The DUF493 domain-containing protein from Geovibrionaceae poses a problem of mixed chemistry. One side of the site is a helical surface rich in methionine, leucine and tyrosine, and the other is a sheet where greasy side chains lie among lysines and serines. An antibody Fv has to cover the nonpolar patches without stranding the polar groups between them. Nothing here has been assayed, so all structures and effects on binding are a model's predictions.

Target: MSETMKELMEFPVIYTFKAMGTNDRKFVNDIKRVFDSKTIDSLIEKPSSKGTYISVSVTTEVADYEELQQIYMSIKNVAGLKYHL

Starting Fv: VH: QVQLVESGGGVVQPGRSLRLSCAASGFTFGTYLMHWVRQAPGKGLEWVAVIHVFSGDISYIESVKGRFTISRDNSKNTLYLQMNSLRVEDTAVYYCALNQIGDDFDTFNWGQGTLVTVSS VL: DVVMTQSPLSLAVTLGQPASISCRSTQSPEEYPEFNSFNWFQQRPGQSPRRLIYKASNRASGVPDRFSGSESGTDFTLKISRVEAEDVGLYYCMQDVMGRLTFGQGTKVEIK

This is the structural model for those sequences.
Amino acid sequence: MSETMKELMEFPVIYTFKAMGTNDRKFVNDIKRVFDSKTIDSLIEKPSSKGTYISVSVTTEVADYEELQQIYMSIKNVAGLKYHL
Amino acid sequence: QVQLVESGGGVVQPGRSLRLSCAASGFTFGTYLMHWVRQAPGKGLEWVAVIHVFSGDISYIESVKGRFTISRDNSKNTLYLQMNSLRVEDTAVYYCALNQIGDDFDTFNWGQGTLVTVSS
Amino acid sequence: DVVMTQSPLSLAVTLGQPASISCRSTQSPEEYPEFNSFNWFQQRPGQSPRRLIYKASNRASGVPDRFSGSESGTDFTLKISRVEAEDVGLYYCMQDVMGRLTFGQGTKVEIK
Repeated sequence: MSETMKELMEFPVIYTFKAMGTNDRKFVNDIKRVFDSKTIDSLIEKPSSKGTYISVSVTTEVADYEELQQIYMSIKNVAGLKYHL
Repeated sequence: QVQLVESGGGVVQPGRSLRLSCAASGFTFGTYLMHWVRQAPGKGLEWVAVIHVFSGDISYIESVKGRFTISRDNSKNTLYLQMNSLRVEDTAVYYCALNQIGDDFDTFNWGQGTLVTVSS
Repeated sequence: DVVMTQSPLSLAVTLGQPASISCRSTQSPEEYPEFNSFNWFQQRPGQSPRRLIYKASNRASGVPDRFSGSESGTDFTLKISRVEAEDVGLYYCMQDVMGRLTFGQGTKVEIK
């Protein structure tokens, strides 16, 4: 039934959110604002080789599945987003 | 442990349709991508399609675009591949695959596959 | 379109000897940072594939340490330090670019 389900994801969990979008400060700042209420363990920005895009990776503790879903929905609505994981 | 079980394969004539299912179990919460990957008899692996669980982002290999539709039902934890206008070259074992990504782990699990044979 | 060129396509190895498989990609991993990863898969006869290496050099859980992966630009290498009988099968490189997967042609590894 569930002997391995706890190993896949148990809350609270340290989770890394990854978003790629337009390489400008507005996109990066809008991603950061999704996490305004949270303590950020790590934030990493990596521009693409041509400079057109930027990936933003944010690591933070997520309390439960509902919070995980809310963060994903908030990232989805950021202007300039091209893809996220 | 993650388990993926494909079903719905069979023998069909060209131009017909099949719907594949992949029942997923052994996880409850997580961010993951689900893929269909196929392997024609005696041939290599060919990616077919992907869906992202939360964003709903979907991509297909060009040869199946317009004919195949990937979808999922979260309430049943099941992935689907609707295959329309099947061709002989679609003959393959179809695998379901799940990629769950985390900082300290990255898993990629495969089902056992289901055979689709398209022949007249 | 990403193309993965795998070499050799067939490899016969003496037990206990090293083996090396190469793969070249047309897609630079730096064009989509954090959304581009290189993988190696093994498929034993009659079985489903399993991942050996992810992110070019990280060994997947449960994979013996005789398997290692490396990269140089768009060239990727899988090494088996000492081939064992259970290593017989097909090996595939794969590049994941924003969830789209491209596999190499495969390398058949046999014991001679």

Binder residues carry HC or LC for heavy or light chain, and unprefixed residues are the target's. Numbering runs sequentially along each chain, without an antibody scheme. At the outset, HC CDR-H1 and CDR-H2 face the helices and the C-terminal strand, while LC CDR-L1 lies across the sheet.

The first variant, HC L33W, replaces a CDR-H1 leucine that packs against the terminal Leu85. It would seem that this leaves predicted affinity where it was. The indole reaches Tyr83 and His84 instead, the pose shifts, and HC Thr31 loses its hydrogen bond to Tyr72. The extra bulk apparently just trades contacts, and the starting Fv remains the current lead.

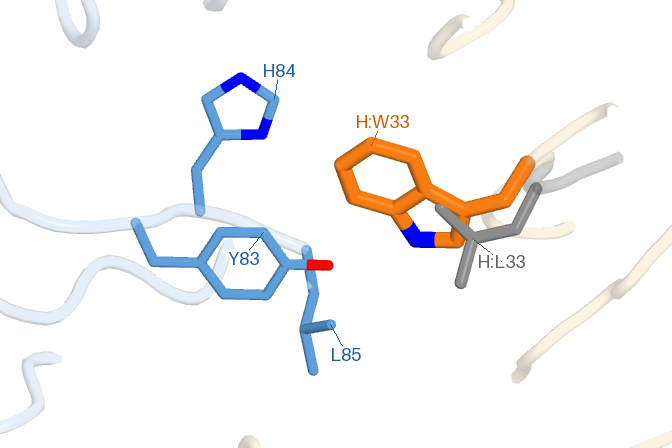
HC L33W near Tyr83, His84 and Leu85, with the old side chain gray, the new one orange and target residues blue. These views use one predicted model apiece and draw its polar contacts as dashes; the description keeps to bonds found in a majority of the models.

HC S55D alters a CDR-H2 serine that rests on His84 and bonds to Lys76 through its backbone. Relative to the current lead, it probably binds the same in the model. Aspartate keeps the backbone bond and adds a hydrogen bond to His84, but CDR-L1 loses contacts with Ser55. A short polar residue seems tolerated, though the mutation is not kept.

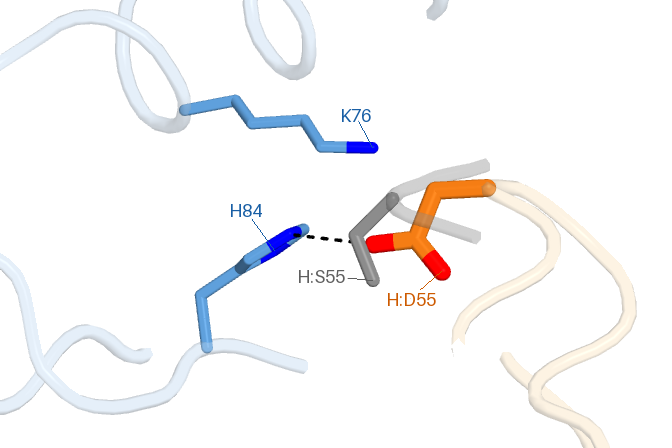
HC S55D with Lys76 and His84.

LC E34V removes the CDR-L1 glutamate that forms salt bridges with Lys18 and Lys46. The modelled interface is plausibly as stable as before. Valine packs on Lys18 and Ser55, while HC Phe54 gains Met5 and Met9. New packing may offset the lost ion pairs, which pay a desolvation cost of their own. The glutamate stays.

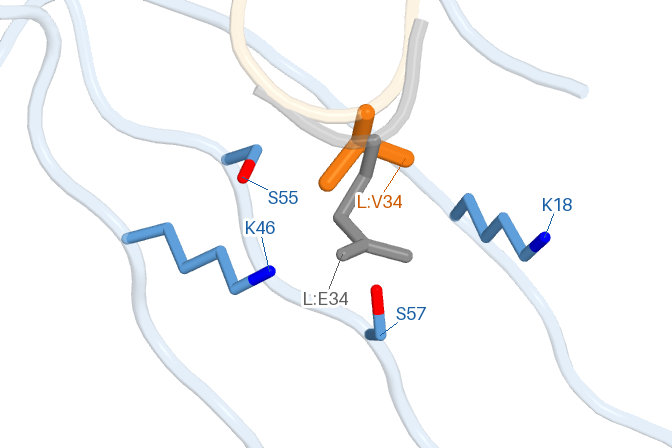
LC E34V among Lys18, Lys46, Ser55 and Ser57.

Next comes HC L33S/F105W with LC F35Y. HC Leu33 touches Leu85, HC Phe105 has no lasting contact, and LC Phe35 nestles among Lys18, Ala19, Met20, Ser55 and Tyr83 through Leu85. Honestly, the prediction looks like a step backward. The serine and tryptophan make no stable contact, and the tyrosine bonds to Ser55 but gives up Lys18, Ala19 and His84. Thinner packing around the C-terminal strand could explain it, though no one mutation can be blamed.

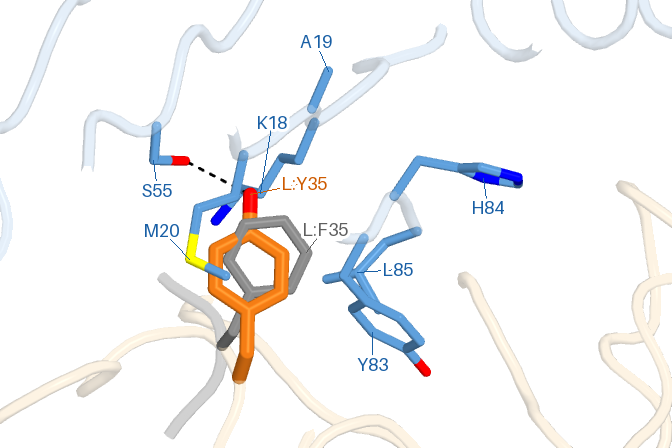
LC F35Y with Lys18, Ala19, Met20, Ser55 and Tyr83 through Leu85.

HC Q100R with LC Y32F changes a CDR-H3 glutamine that has no regular partner and a CDR-L1 tyrosine lying on Met20. It would seem that the pair leaves predicted affinity higher, and it becomes the current lead. The arginine only grazes Met9 and Tyr15, whereas the phenylalanine spreads over Met20, Ser48, Tyr53 and Ser55. The pose also shifts, so the gain could come from either mutation or from the new seating.

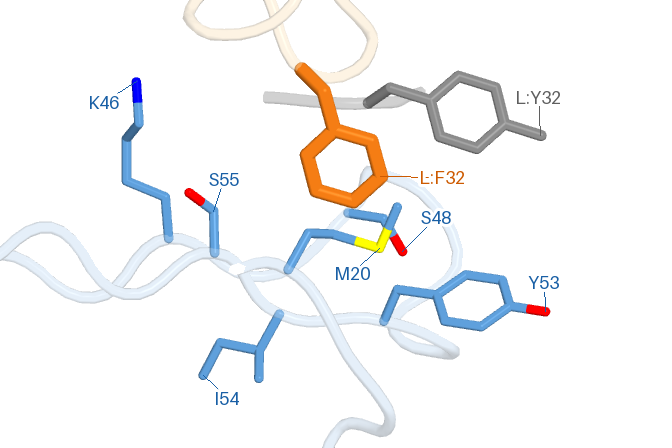
LC Y32F with Met20, Ser48, Tyr53, Ser55 and their neighbours.

In HC H52A/G56W/R100I, the outgoing histidine packs on Tyr83 and His84 and bonds to the His84 backbone, the glycine brushes Lys76, and the arginine is marginal. Relative to the current lead, this variant is predicted to bind far worse. Alanine scarcely reaches Tyr72, tryptophan finds Met73, and isoleucine finds no lasting partner. Losing the grip on the strand while crowding a glycine position may be what displaces the Fv.

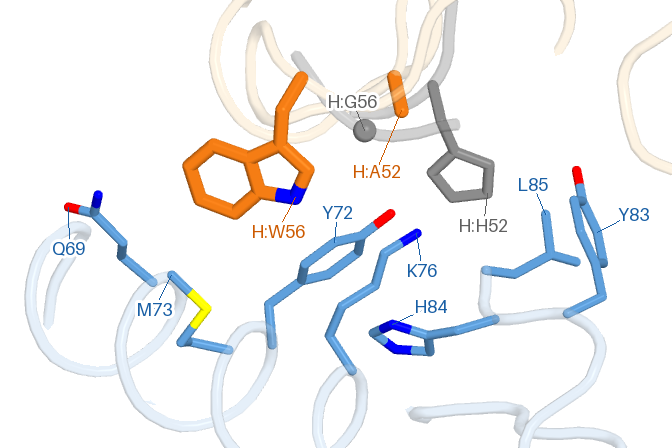
HC H52A/G56W near Tyr72, Met73, Lys76, Tyr83 and His84.

LC E34L revisits the glutamate, now packed on Lys18, paired with Lys46 and hydrogen-bonded to Ser55. The computed interface is plausibly less stable, so the mutation is dropped. Leucine packs on Ile44, Lys46 and Ser55 and makes a backbone bond to Lys18, but in a different pose. Since valine was tolerated in the starting Fv, charge alone is an unlikely explanation; leucine's shape or the changed background may matter.

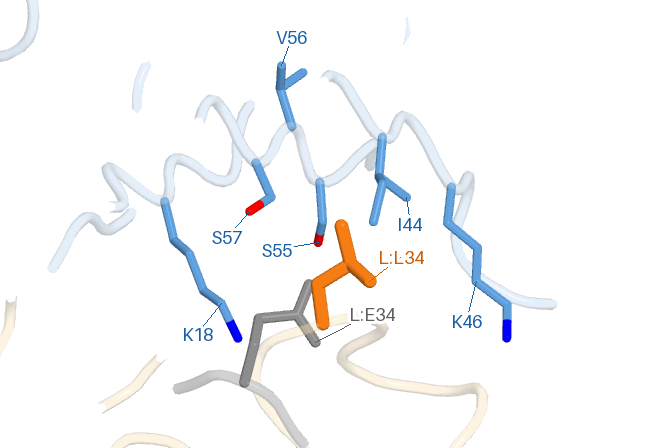
LC E34L with Lys18, Ile44, Lys46 and Ser55.

HC F29S shrinks a CDR-H1 phenylalanine that initially lay on Met9, Phe11 and Tyr65 but has no consistent contact in the current lead. Honestly, the mutant looks like an improvement in predicted binding, and it is carried forward. Serine bonds to the Leu8 backbone, HC Phe27 and HC Tyr32 settle onto Leu8, and HC Thr31 regains a hydrogen bond to Tyr15. Removing the ring probably lets the loop reseat against this stretch of the target.

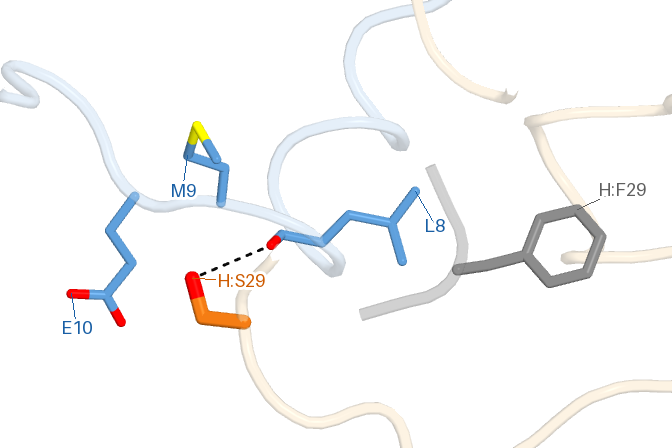
HC F29S near Leu8, Met9 and Glu10, with the old binder laid onto the new pose.

HC T31W/S55T with LC E34P replaces three polar contacts: HC Thr31 to Tyr15, HC Ser55 to Lys76 and His84, and LC Glu34 to Lys46. It would seem that predicted affinity ends up far lower. Tryptophan packs on Tyr15, Tyr72 and Leu85, threonine on Tyr72 and His84, and proline on Lys18, but none keeps its predecessor's polar bonds. The pose shifts too, and the added packing appears to be poor compensation.

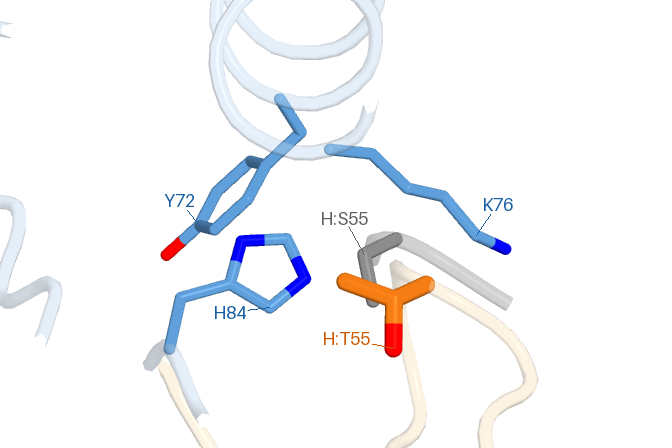
HC S55T with Tyr72, Lys76 and His84.

HC F105Y adds a hydroxyl to a CDR-H3 ring that does not engage the target. Relative to the current lead, modelled binding is probably the same. The tyrosine is equally uninvolved, which would explain the indifference, and phenylalanine is retained.

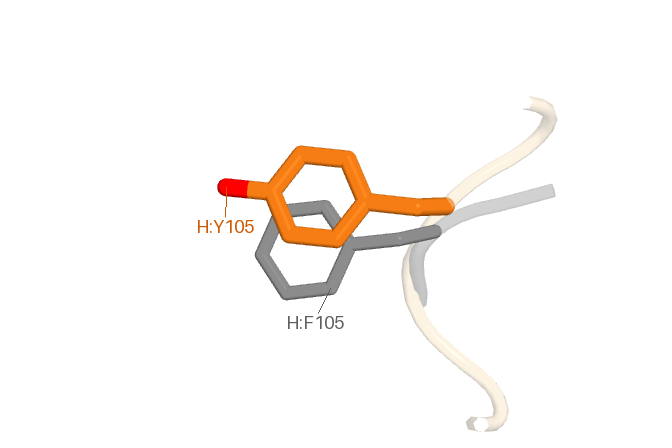
HC F105Y, with no target residue close enough to draw.

HC S55M changes only the serine that packs on Tyr72, bonds to His84 and meets Lys76 with its backbone. The predicted interface is much less stable. Methionine packs on Tyr72 and His84 but loses both hydrogen bonds, and HC His52 comes away from His84. A long nonpolar chain seems ill suited to this polar junction of helix and strand.

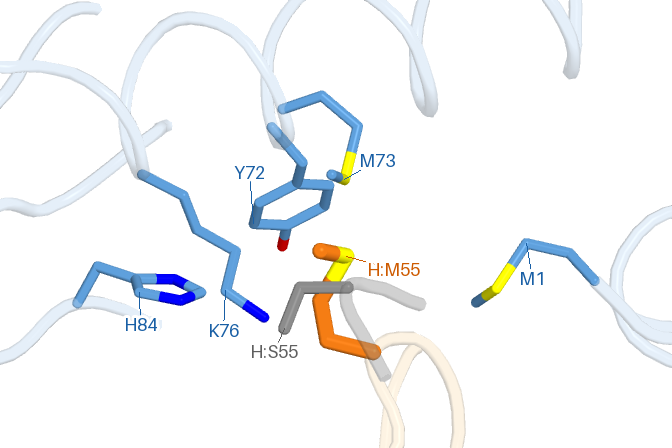
HC S55M with Tyr72, Met73, Lys76 and His84.

HC S55Q puts a long polar chain at the same junction of Tyr72, Lys76 and His84. Honestly, it looks like a step backward in the model, though a smaller one than methionine. Glutamine bonds to both the side chain and backbone of His84, yet the Lys76 bond disappears. Of the replacements so far, only aspartate preserved that bond, albeit in the starting Fv, which suggests that a compact fit matters alongside polarity. Serine stays.

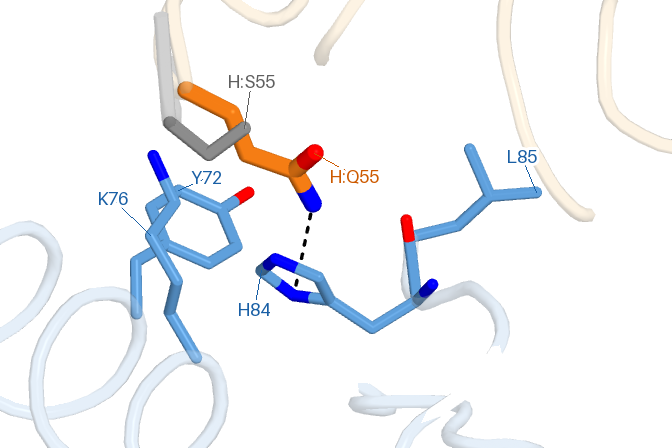
HC S55Q with Tyr72, Lys76, His84 and Leu85.

HC Y32D with LC E31D/F32Y touches both ends of the site. HC Tyr32 packs on Leu8, LC Glu31 bonds to Ser48, Ser49 and Thr52, and LC Phe32 covers Met20, Ser48 and Tyr53 through Ser55. It would seem that the trio leaves predicted affinity higher, making it the current lead. Both aspartates only skim the target, and the restored tyrosine packs on Met20, Tyr53 and Lys82. Meanwhile HC Thr28 replaces HC Ser29 as partner of the Leu8 backbone, bonding main chain to main chain, and HC Leu33 regains Leu85. The benefit may be indirect, since the mutated residues themselves lose contacts.

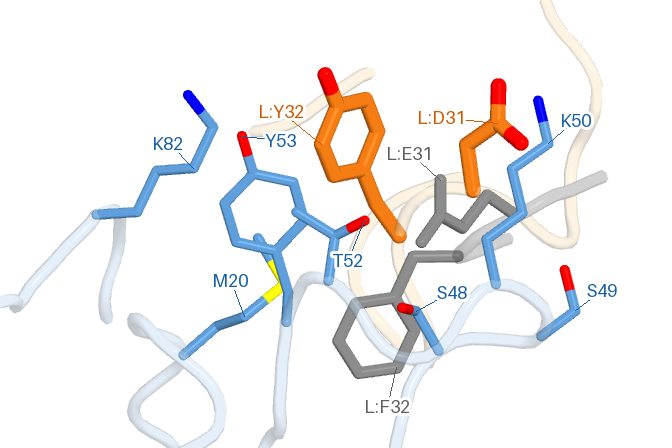
LC E31D/F32Y with Met20, Ser48, Ser49, Lys50, Thr52, Tyr53 and Lys82.

HC T31V/H52L/F54L makes three positions aliphatic. The threonine bonds to Tyr15, the histidine packs on Tyr72 and Leu85, and the phenylalanine sits among Leu8, Met9, Tyr15, Tyr65, Leu68 and Tyr72. Relative to the current lead, binding is predicted to be far worse. Valine cannot make the Tyr15 bond, HC Leu52 loses Tyr72, and HC Leu54 loses Leu8 and Tyr65. Flat rings and a well-placed hydroxyl probably suit this tyrosine-rich surface better, although their contributions cannot be separated.

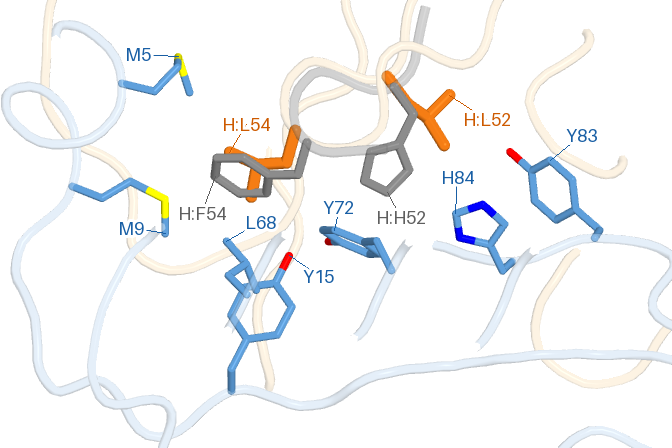
HC H52L/F54L with Met9, Tyr15, Leu68, Tyr72 and His84.

LC Y32F, now alone, strips the hydroxyl from the ring on Met20, Tyr53 and Lys82. The modelled interface is plausibly as stable as before, so tyrosine stays. Phenylalanine touches more of the sheet and adjoining loop, but LC Glu34 loses its salt bridge to Lys18. Either ring seems to serve, which points to the accompanying mutations as the likelier sources of the earlier gains involving this position.

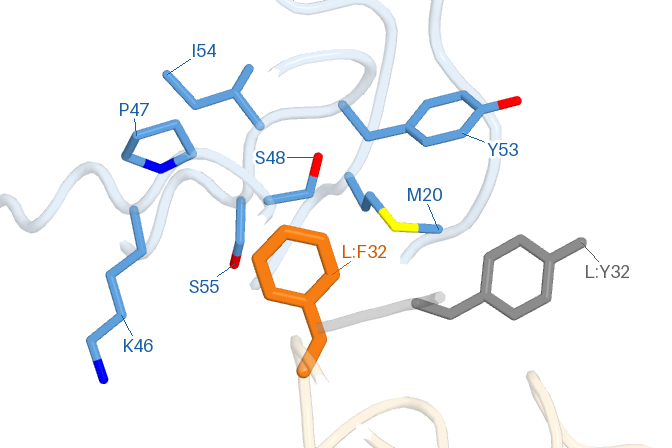
LC Y32F with Met20, Lys46 through Ser48 and Tyr53 through Ser55, with the old binder laid onto the new pose.

HC T28Y/F54L with LC E34G alters the threonine lying along Leu8 and Met9, the phenylalanine against the helices, and the glutamate bridging Lys18 and Lys46. Honestly, the prediction looks like a large step backward. The tyrosine makes no lasting contact, leucine keeps only Tyr65, Leu68 and Tyr72, and glycine hardly reaches the target. Three attachment points appear to weaken together, so the cost of each is unknown.

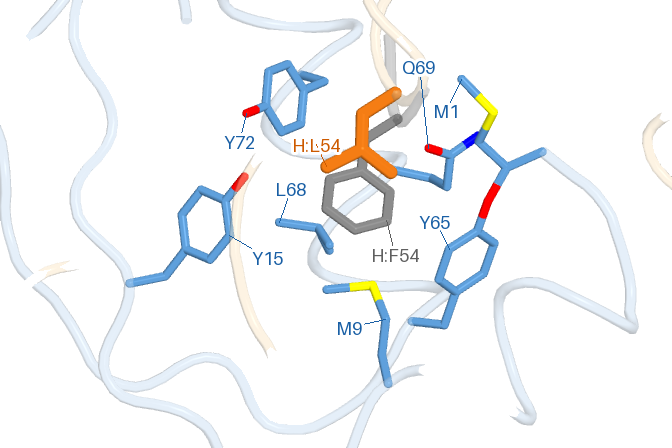
HC F54L with Met9, Tyr15, Tyr65, Leu68 and Tyr72.

HC D57N neutralizes a CDR-H2 aspartate resting on His84. It would seem that this leaves predicted affinity lower, and aspartate is retained. Asparagine bonds to Lys76 and His84, but HC Ser55 loses its own bond to His84, and HC Thr28 and HC Phe54 lose packing on Leu8. The new bonds may come at their neighbours' expense, and negative charge near Lys76 may help even without a salt bridge.

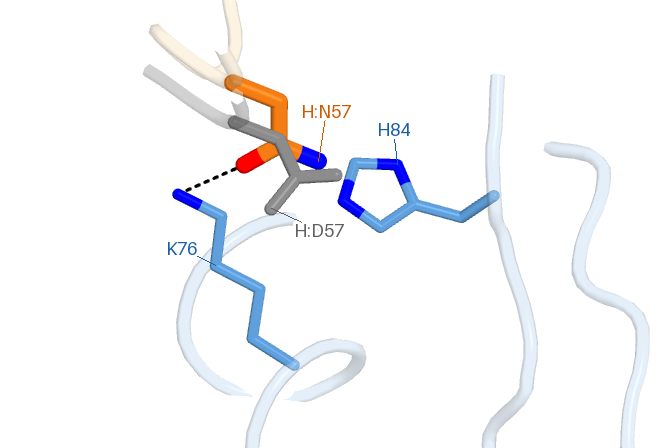
HC D57N with Lys76 and His84.

HC S29F with LC E34D restores the ring where serine now only brushes the target around Met9 and Tyr15, and shortens the acid paired with Lys18 and Lys46. Relative to the current lead, the variant is predicted to bind far worse. Aspartate keeps both salt bridges and phenylalanine packs on Met9, but HC Thr28 loses its hold on Leu8 and HC Phe27 leaves Glu7. Given the earlier result for HC F29S alone, the ring is the likelier culprit.

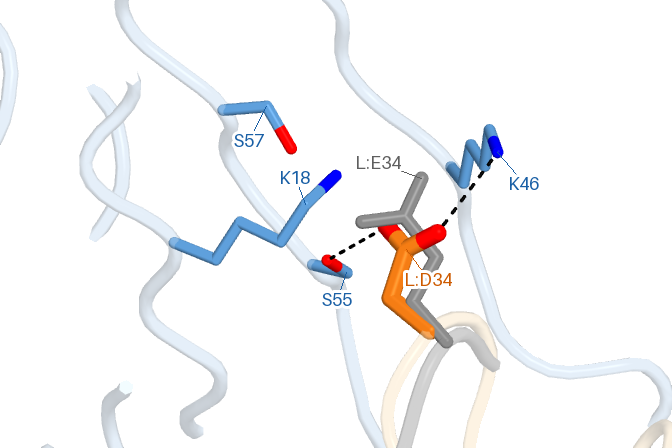
LC E34D with Lys18, Lys46, Ser55 and Ser57.

The best design overall carries HC F29S/Y32D/Q100R and LC E31D. It is predicted to bind far better than the starting Fv, with a confidently modelled interface.

Final Fv: VH: QVQLVESGGGVVQPGRSLRLSCAASGFTSGTDLMHWVRQAPGKGLEWVAVIHVFSGDISYIESVKGRFTISRDNSKNTLYLQMNSLRVEDTAVYYCALNRIGDDFDTFNWGQGTLVTVSS VL: DVVMTQSPLSLAVTLGQPASISCRSTQSPEDYPEFNSFNWFQQRPGQSPRRLIYKASNRASGVPDRFSGSESGTDFTLKISRVEAEDVGLYYCMQDVMGRLTFGQGTKVEIK

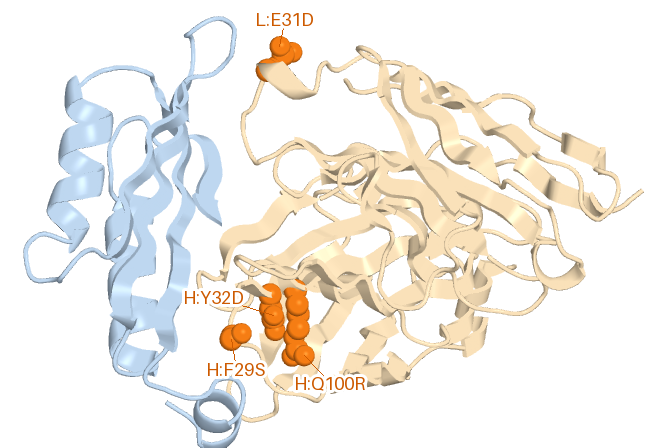
The final complex, with the target pale blue, the binder pale orange and side chains that differ from the start as orange spheres.

On the helical side, the predictions favor a CDR-H1 that lies close along Leu8, with HC Phe27 and HC Thr28 making the contact, a small serine at HC 29, and the HC Thr31 hydroxyl on Tyr15. They favor rings at HC 52 and HC 54 against Tyr72 and its neighbours, though these were only replaced in combination. Beside Lys76 and His84, they prefer a short polar residue at HC 55 and aspartate over asparagine at HC 57.

On the sheet, the favored arrangement has either aromatic ring at LC 32 on Met20, with LC Phe35, HC Leu33 and HC Ile101 gathered around Leu85. Glutamate at LC 34 suits Lys18 and Lys46, although valine matched it in one background. The things to avoid are a bulky ring at HC 29, long side chains at HC 55, leucine at LC 34, and new contacts that dislodge the backbone bonds to Leu8 and Lys76.